# Designing a nanobody against a Methanobrevibacter DUF3782 protein

Target, a DUF3782 domain-containing protein (possibly a single domain of it): MKSKEEIGEKIELLNDKIAGLRAEEDELTNELKVILAGSELQSIMLTSTLVNSEAQNRDLLEKFEKRAVELNKRYEEASIDGNAELKNQTHAMIWTNDIRLDTIKWVLEEDYEEI

Starting nanobody: QVQLVESGGGLVQPGGSLRLSCAASGSNFKYSTLGWYRQAPGKQRELVAHIMRYGAADYADSVKGRFTISRDNAKNTVYLQMNSLKPEDTAVYYCNERRERFDFDSLRFVVLYDSWGQGTQVTVSS

Here is the predicted structure of the unmutated complex.
Amino acid sequence: MKSKEEIGEKIELLNDKIAGLRAEEDELTNELKVILAGSELQSIMLTSTLVNSEAQNRDLLEKFEKRAVELNKRYEEASIDGNAELKNQTHAMIWTNDIRLDTIKWVLEEDYEEI
Amino acid sequence: QVQLVESGGGLVQPGGSLRLSCAASGSNFKYSTLGWYRQAPGKQRELVAHIMRYGAADYADSVKGRFTISRDNAKNTVYLQMNSLKPEDTAVYYCNERRERFDFDSLRFVVLYDSWGQGTQVTVSS
Repeated sequence: MKSKEEIGEKIELLNDKIAGLRAEEDELTNELKVILAGSELQSIMLTSTLVNSEAQNRDLLEKFEKRAVELNKRYEEASIDGNAELKNQTHAMIWTNDIRLDTIKWVLEEDYEEI
Repeated sequence: QVQLVESGGGLVQPGGSLRLSCAASGSNFKYSTLGWYRQAPGKQRELVAHIMRYGAADYADSVKGRFTISRDNAKNTVYLQMNSLKPEDTAVYYCNERRERFDFDSLRFVVLYDSWGQGTQVTVSS
């Protein structure tokens, strides 16, 4: 698991970047708006992991992996039904949940870059 | 390096079925999005189907209800079951493995690899 110092340093970096983007929020490109949303989500997730034990963080990983399976089923059902609105909404939820998963996996050193 | 090997192509009559397989090596298969693309003579390569790392599948409109993509993470293999084949399905079919993650330093999704197989010919003819 990443140290509390490493997690804290990442939180500070993210919060500095979030503050900079928020200062110009009305002028942000769509790409920068996506970066702001992702950065805010990561800062919230890292802050939660910082106060947790390793066992609590592994429970959190399991929770969001189960949610990923559920969201992926909903996406496929919406795609089959031709429900474009629900499909797009569910895709956004998958995007959010995938950022949470990648953040927790970084903290737990459950790196899937084993090439 | 990442290697993808397609199999299962061939000649089939209209209305017939084929199952394509793609075996991957040198990758973290379970974390990747897998896809099947096809290219007919004189046409651009087009997406047929993809399946996300947690199992969400999506299909081109032209194949919905006839084709099914699936993955077997234990075998590092992605499949395309093709039913009710039509002459317009004639093409070279390519397997794709694409891995992305949200990167802490750039604060965006980055592509770790995007790999392609050599293709397998599917011909639907009477």

The site is mostly helical. The nanobody's CDR2 lies near target N72, Y75 and D98, while CDR3 reaches from target K10 and Q42 to the loop at D111–I115.

All structures and binding effects here are computed, not measured. Numbering runs sequentially along each chain, without an antibody scheme, and residues are the nanobody's unless marked as the target's. Each variant is made from the best design so far, called the parent.

## The CDR3 tip and the flanking loops

Where does the F104I variant land relative to the parent?

Prediction: Above it, so F104I is carried forward. F104 packs against target K10, Q42, L46, T103 and W106. Isoleucine keeps K10, Q42 and W106 and adds a backbone hydrogen bond to K10. A smaller side chain may fit this spot more comfortably than the ring.

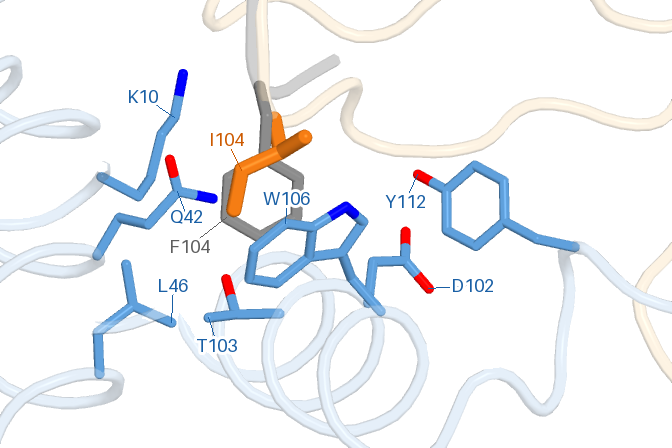
F104I beside target K10, Q42 and W106, with the old side chain gray, the new one orange and target residues blue. Only one of the repeated predictions is pictured each time, with dashes for its possible hydrogen bonds; the text follows the consensus of the predictions, so the two can differ.

If I introduce I104V, does binding go down?

Prediction: No, it holds steady, and I104 stays. Valine still touches target K10, Q42 and W106, adds T103, and moves its backbone hydrogen bond from K10 to Y112. Either branched side chain seems adequate.

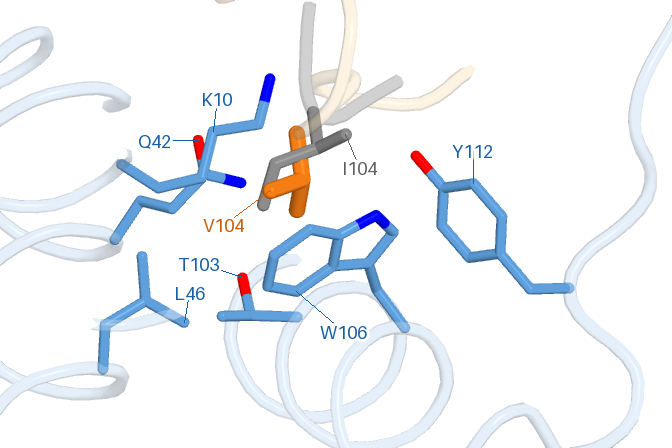
I104V near target K10, Q42, T103 and W106.

Compare Y54M with the parent: which binds the target more tightly?

Prediction: The parent does. Y54, in CDR2, hydrogen-bonds to target E65 and K105 and rests against E65, A68, N72 and L101. Methionine touches only A68, V69 and N72, probably because it lacks tyrosine's broad ring and hydroxyl.

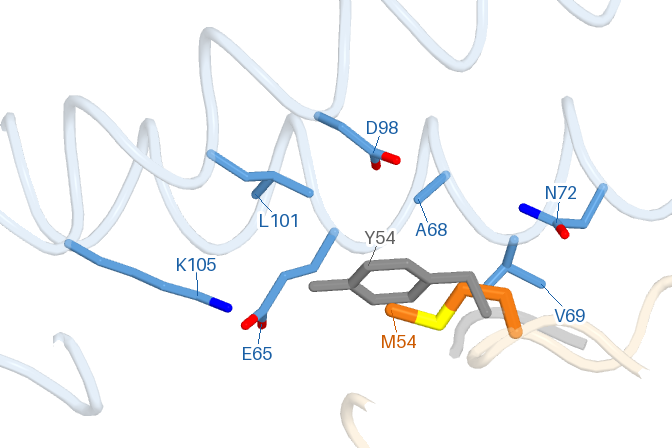
Y54M among target E65, A68, N72, L101 and K105.

Where does N28Y fall relative to the parent?

Prediction: On par, so it is not kept. N28, in CDR1, has no steady partner here. Tyrosine reaches target E113, but R101 and L107 lose contact with target D111 and I35, respectively, perhaps offsetting the gain.

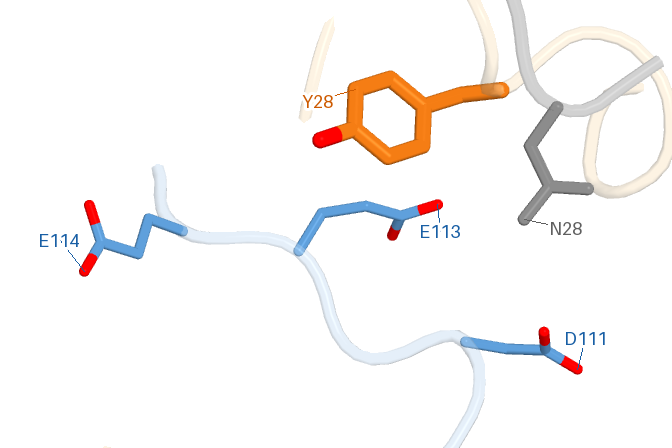
N28Y beside target D111, E113 and E114.

Does binding drop if I introduce I104P?

Prediction: No, it stays level, and the parent is retained. Proline touches only target W106, giving up Q42 and K10, including the hydrogen bond. The contacts do not explain this tolerance, but it suggests that bond is not why isoleucine beats phenylalanine.

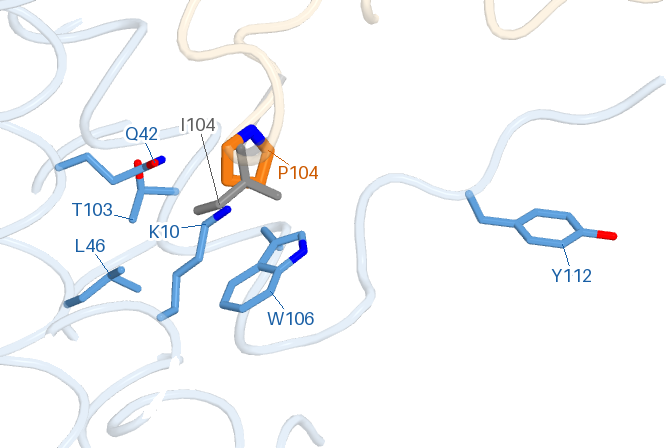
I104P near target K10, Q42 and W106.

Which binds more tightly, N28R or the parent?

Prediction: Neither; they look equivalent, and N28 stays. Arginine forms salt bridges with target D111 and E113, which asparagine cannot. The charges match, but pairs at an exposed edge may barely repay the cost of displacing water.

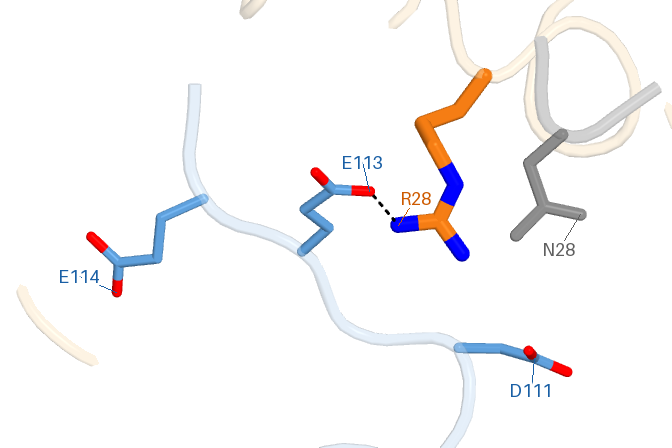
N28R beside target D111 and E113.

## CDR2 and the charged rim

Where does the G55H variant land?

Prediction: Below the parent. Glycine and histidine both only graze target N72 and E76, but the variant loses the backbone hydrogen bond from nearby A57 to target E76. This turn may need a backbone shape that glycine adopts more easily.

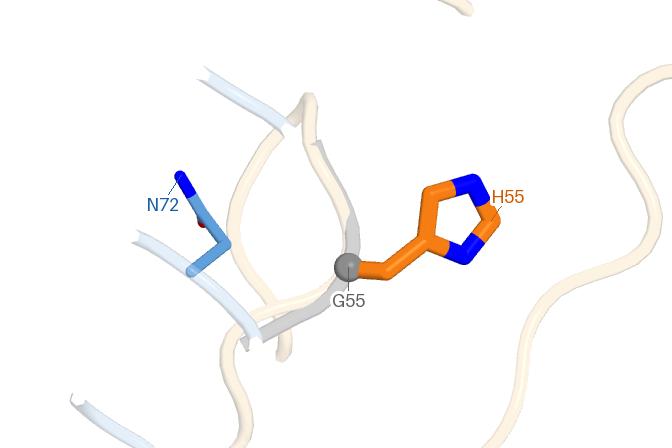
G55H next to target N72.

If I introduce A56G, does binding weaken?

Prediction: No, it strengthens, and A56G joins the parent. Glycine gives up alanine's packing against target N72 and Y75 but keeps the backbone hydrogen bond to N72. Meanwhile A57 settles against target E76, D58 against target Y75, and framework K64 hydrogen-bonds to the backbone of target S79. Removing the methyl group may let the whole stretch sit closer.

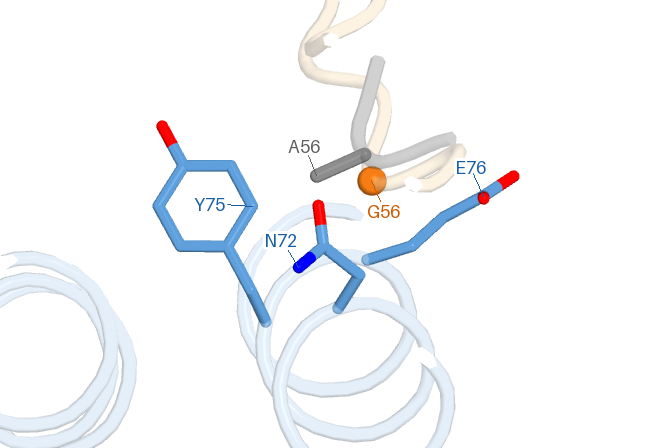
A56G beside target N72, Y75 and E76.

Compare M52L/D105E with the parent: which is the tighter binder?

Prediction: Neither stands out, so the parent is unchanged. Leucine lies against target Y75 as methionine does. Glutamate loses aspartate's salt bridge to target K10, while H50 gains a hydrogen bond to target Y75. The two substitutions could be neutral or could cancel.

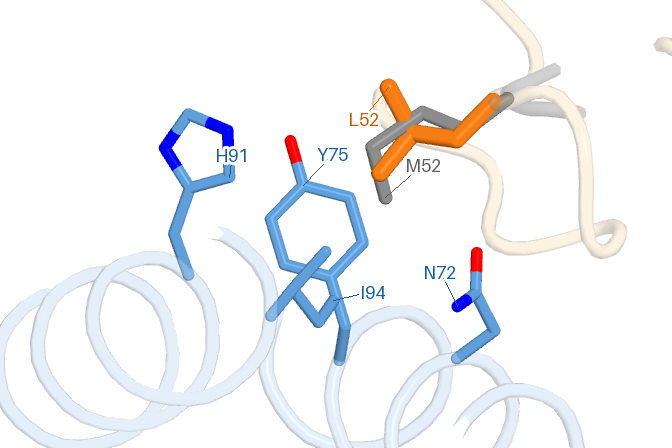
M52L among target N72, Y75, H91 and I94.

Where does Y31K/R108S stand relative to the parent?

Prediction: Above it, and both substitutions are carried forward. In CDR1, Y31 packs against and hydrogen-bonds to target D111. Lysine keeps both kinds of contact and adds a salt bridge, although it sits near the like charge of target K105. In CDR3, serine abandons arginine's salt bridge to target E31 and merely brushes target K17 and I35. A positive charge plausibly suits the acidic loop, but neither substitution is tried alone, so neither can take the credit.

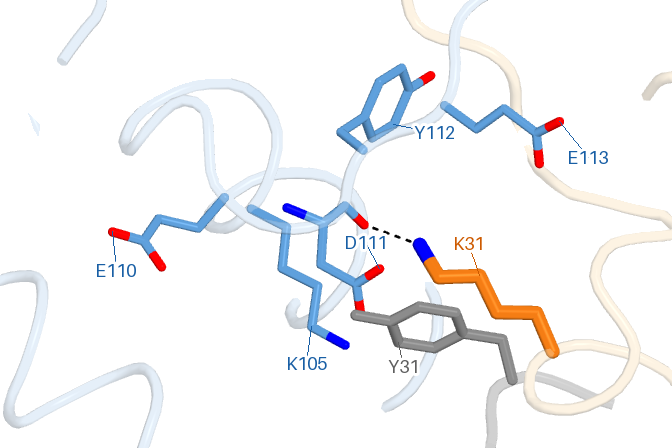
Y31K near target K105 and D111.

If I introduce A57L, does binding go down?

Prediction: Yes, it drops. Leucine still touches target E76 but loses alanine's backbone hydrogen bond to it. M52 also leaves target I94, and D58 stops packing against target S79. The extra bulk probably nudges CDR2 away from the helix.

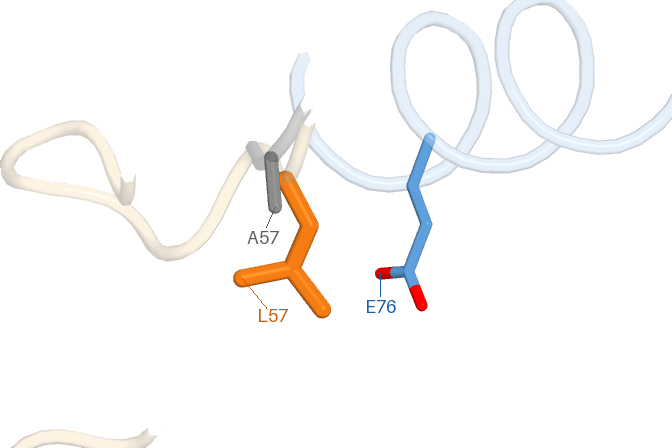
A57L against target E76.

## The central helices and the acidic loop

Which binds more tightly, R53W/F102N or the parent?

Prediction: The parent, by a wide margin. R53 forms salt bridges with target D98 and D102, whereas tryptophan hydrogen-bonds to D98 and leans on target H91 and W95. F102 packs among target I35, G38, S39, Q42 and I99. Asparagine touches G38 and hydrogen-bonds to S39 and the I35 backbone, but loses Q42 and I99. The nanobody also shifts on the target. Lost charge pairing, lost hydrophobic packing or both could be responsible.

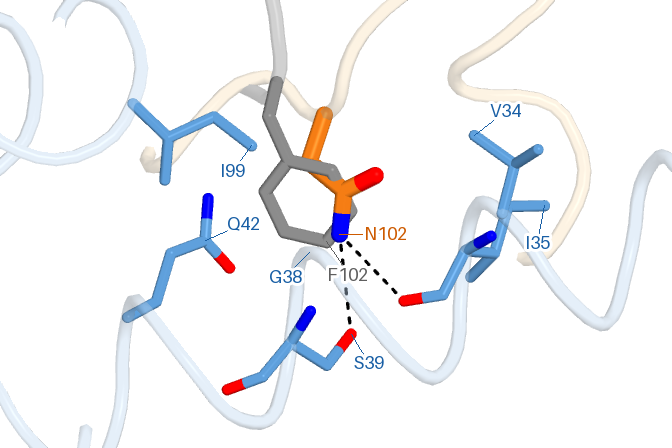
F102N among target I35, G38, S39, Q42 and I99.

Where does D103F land relative to the parent?

Prediction: Far below it. Aspartate hydrogen-bonds to target Y112, while phenylalanine rests on target I115 instead. R101 also loses its hydrogen bond to target Y112, and F102 its contact with target I99. D103 may therefore help position its CDR3 neighbors.

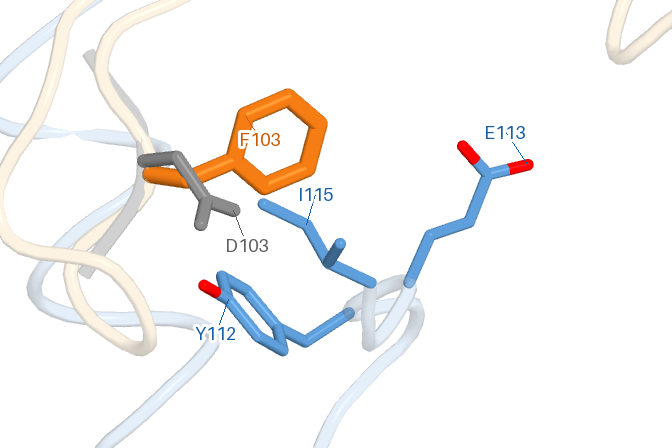
D103F beside target Y112, E113 and I115.

Does binding fall if I introduce M52I/S108W?

Prediction: Yes, sharply, and the model finds no reliable placement for the nanobody. In the parent, M52 lies against target Y75 and I94, and S108 skims target K17 and I35. Isoleucine's branching or tryptophan's bulk might interfere, but without a trustworthy structure the cause remains open.

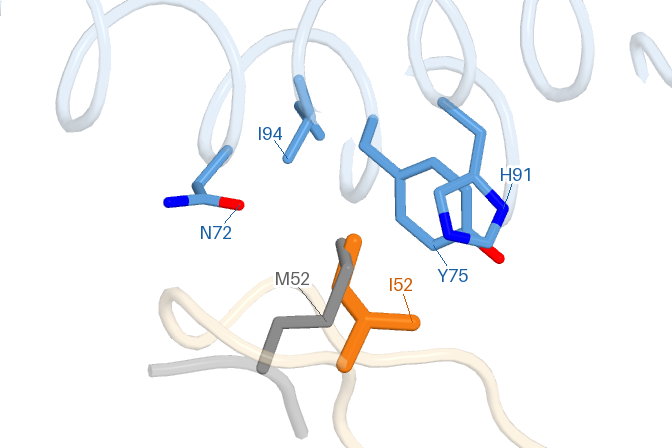
M52I with target N72, Y75, H91 and I94.

Compare R101Y with the parent: which holds the target more tightly?

Prediction: The parent does. Arginine packs against target Y112 and hydrogen-bonds to it and to the backbone of target E113. Tyrosine makes only glancing contact with target D102, Y112 and E114, and R99 loses its salt bridge to target E113. A long, positive hydrogen-bond donor seems better suited to this acidic loop.

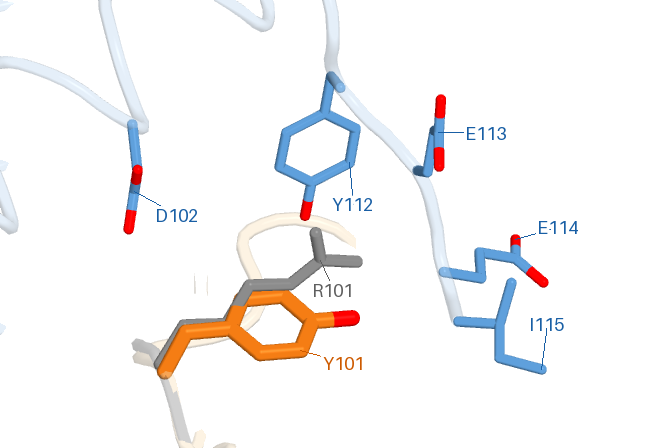
R101Y near target D102, Y112, E113 and E114.

Where does the F102T variant land?

Prediction: Far below the parent. Of phenylalanine's partners, threonine keeps only target Q42, losing I35, G38, S39 and I99. This lone substitution suggests that the pocket needs a large hydrophobic group, which also fits the result with R53W/F102N.

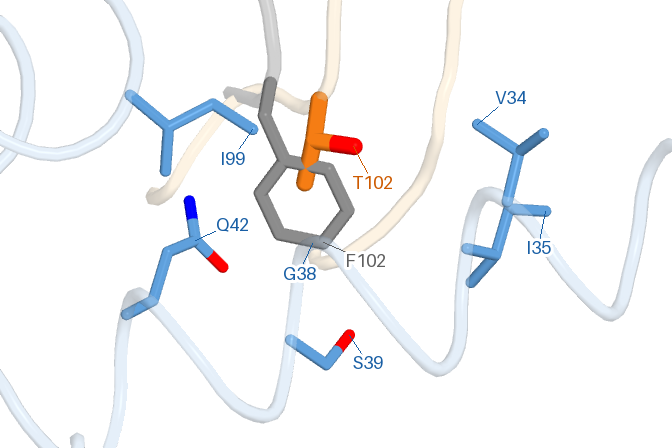
F102T among target I35, G38, S39, Q42 and I99.

## What the target favors

The best design carries Y31K/A56G/F104I/R108S. It is predicted to bind far better than the starting nanobody, and its interface is modeled with confidence.

Its sequence: QVQLVESGGGLVQPGGSLRLSCAASGSNFKKSTLGWYRQAPGKQRELVAHIMRYGGADYADSVKGRFTISRDNAKNTVYLQMNSLKPEDTAVYYCNERRERFDIDSLSFVVLYDSWGQGTQVTVSS

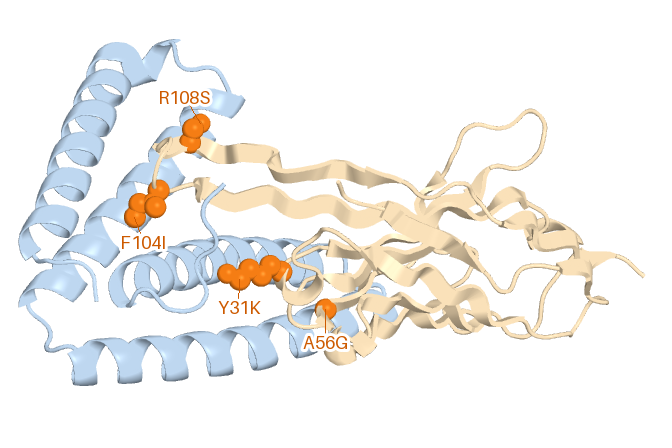
The whole final complex, with the target pale blue, the nanobody pale orange and side chains that differ from the start as orange spheres.

In CDR3, the predictions favor a large hydrophobic ring at 102, between target I35 and I99, flanked by R101 and D103 hydrogen-bonding to target Y112. Position 104, beside target W106, prefers something smaller than phenylalanine, with isoleucine, valine and proline comparable.

In CDR2, they favor tyrosine at 54 and a compact G55–G56–A57 stretch along target N72 and E76. The best design also keeps M52 against target Y75 and R53 paired with target D98 and D102, though neither is tested alone. K31, facing target D111, is supported only together with S108, and added contacts at 28 bring no predicted gain.

The predictions argue against small polar residues at 102, bulk at 55 or 57, methionine at 54, aromatic replacements for R101 or D103, and the M52I/S108W combination.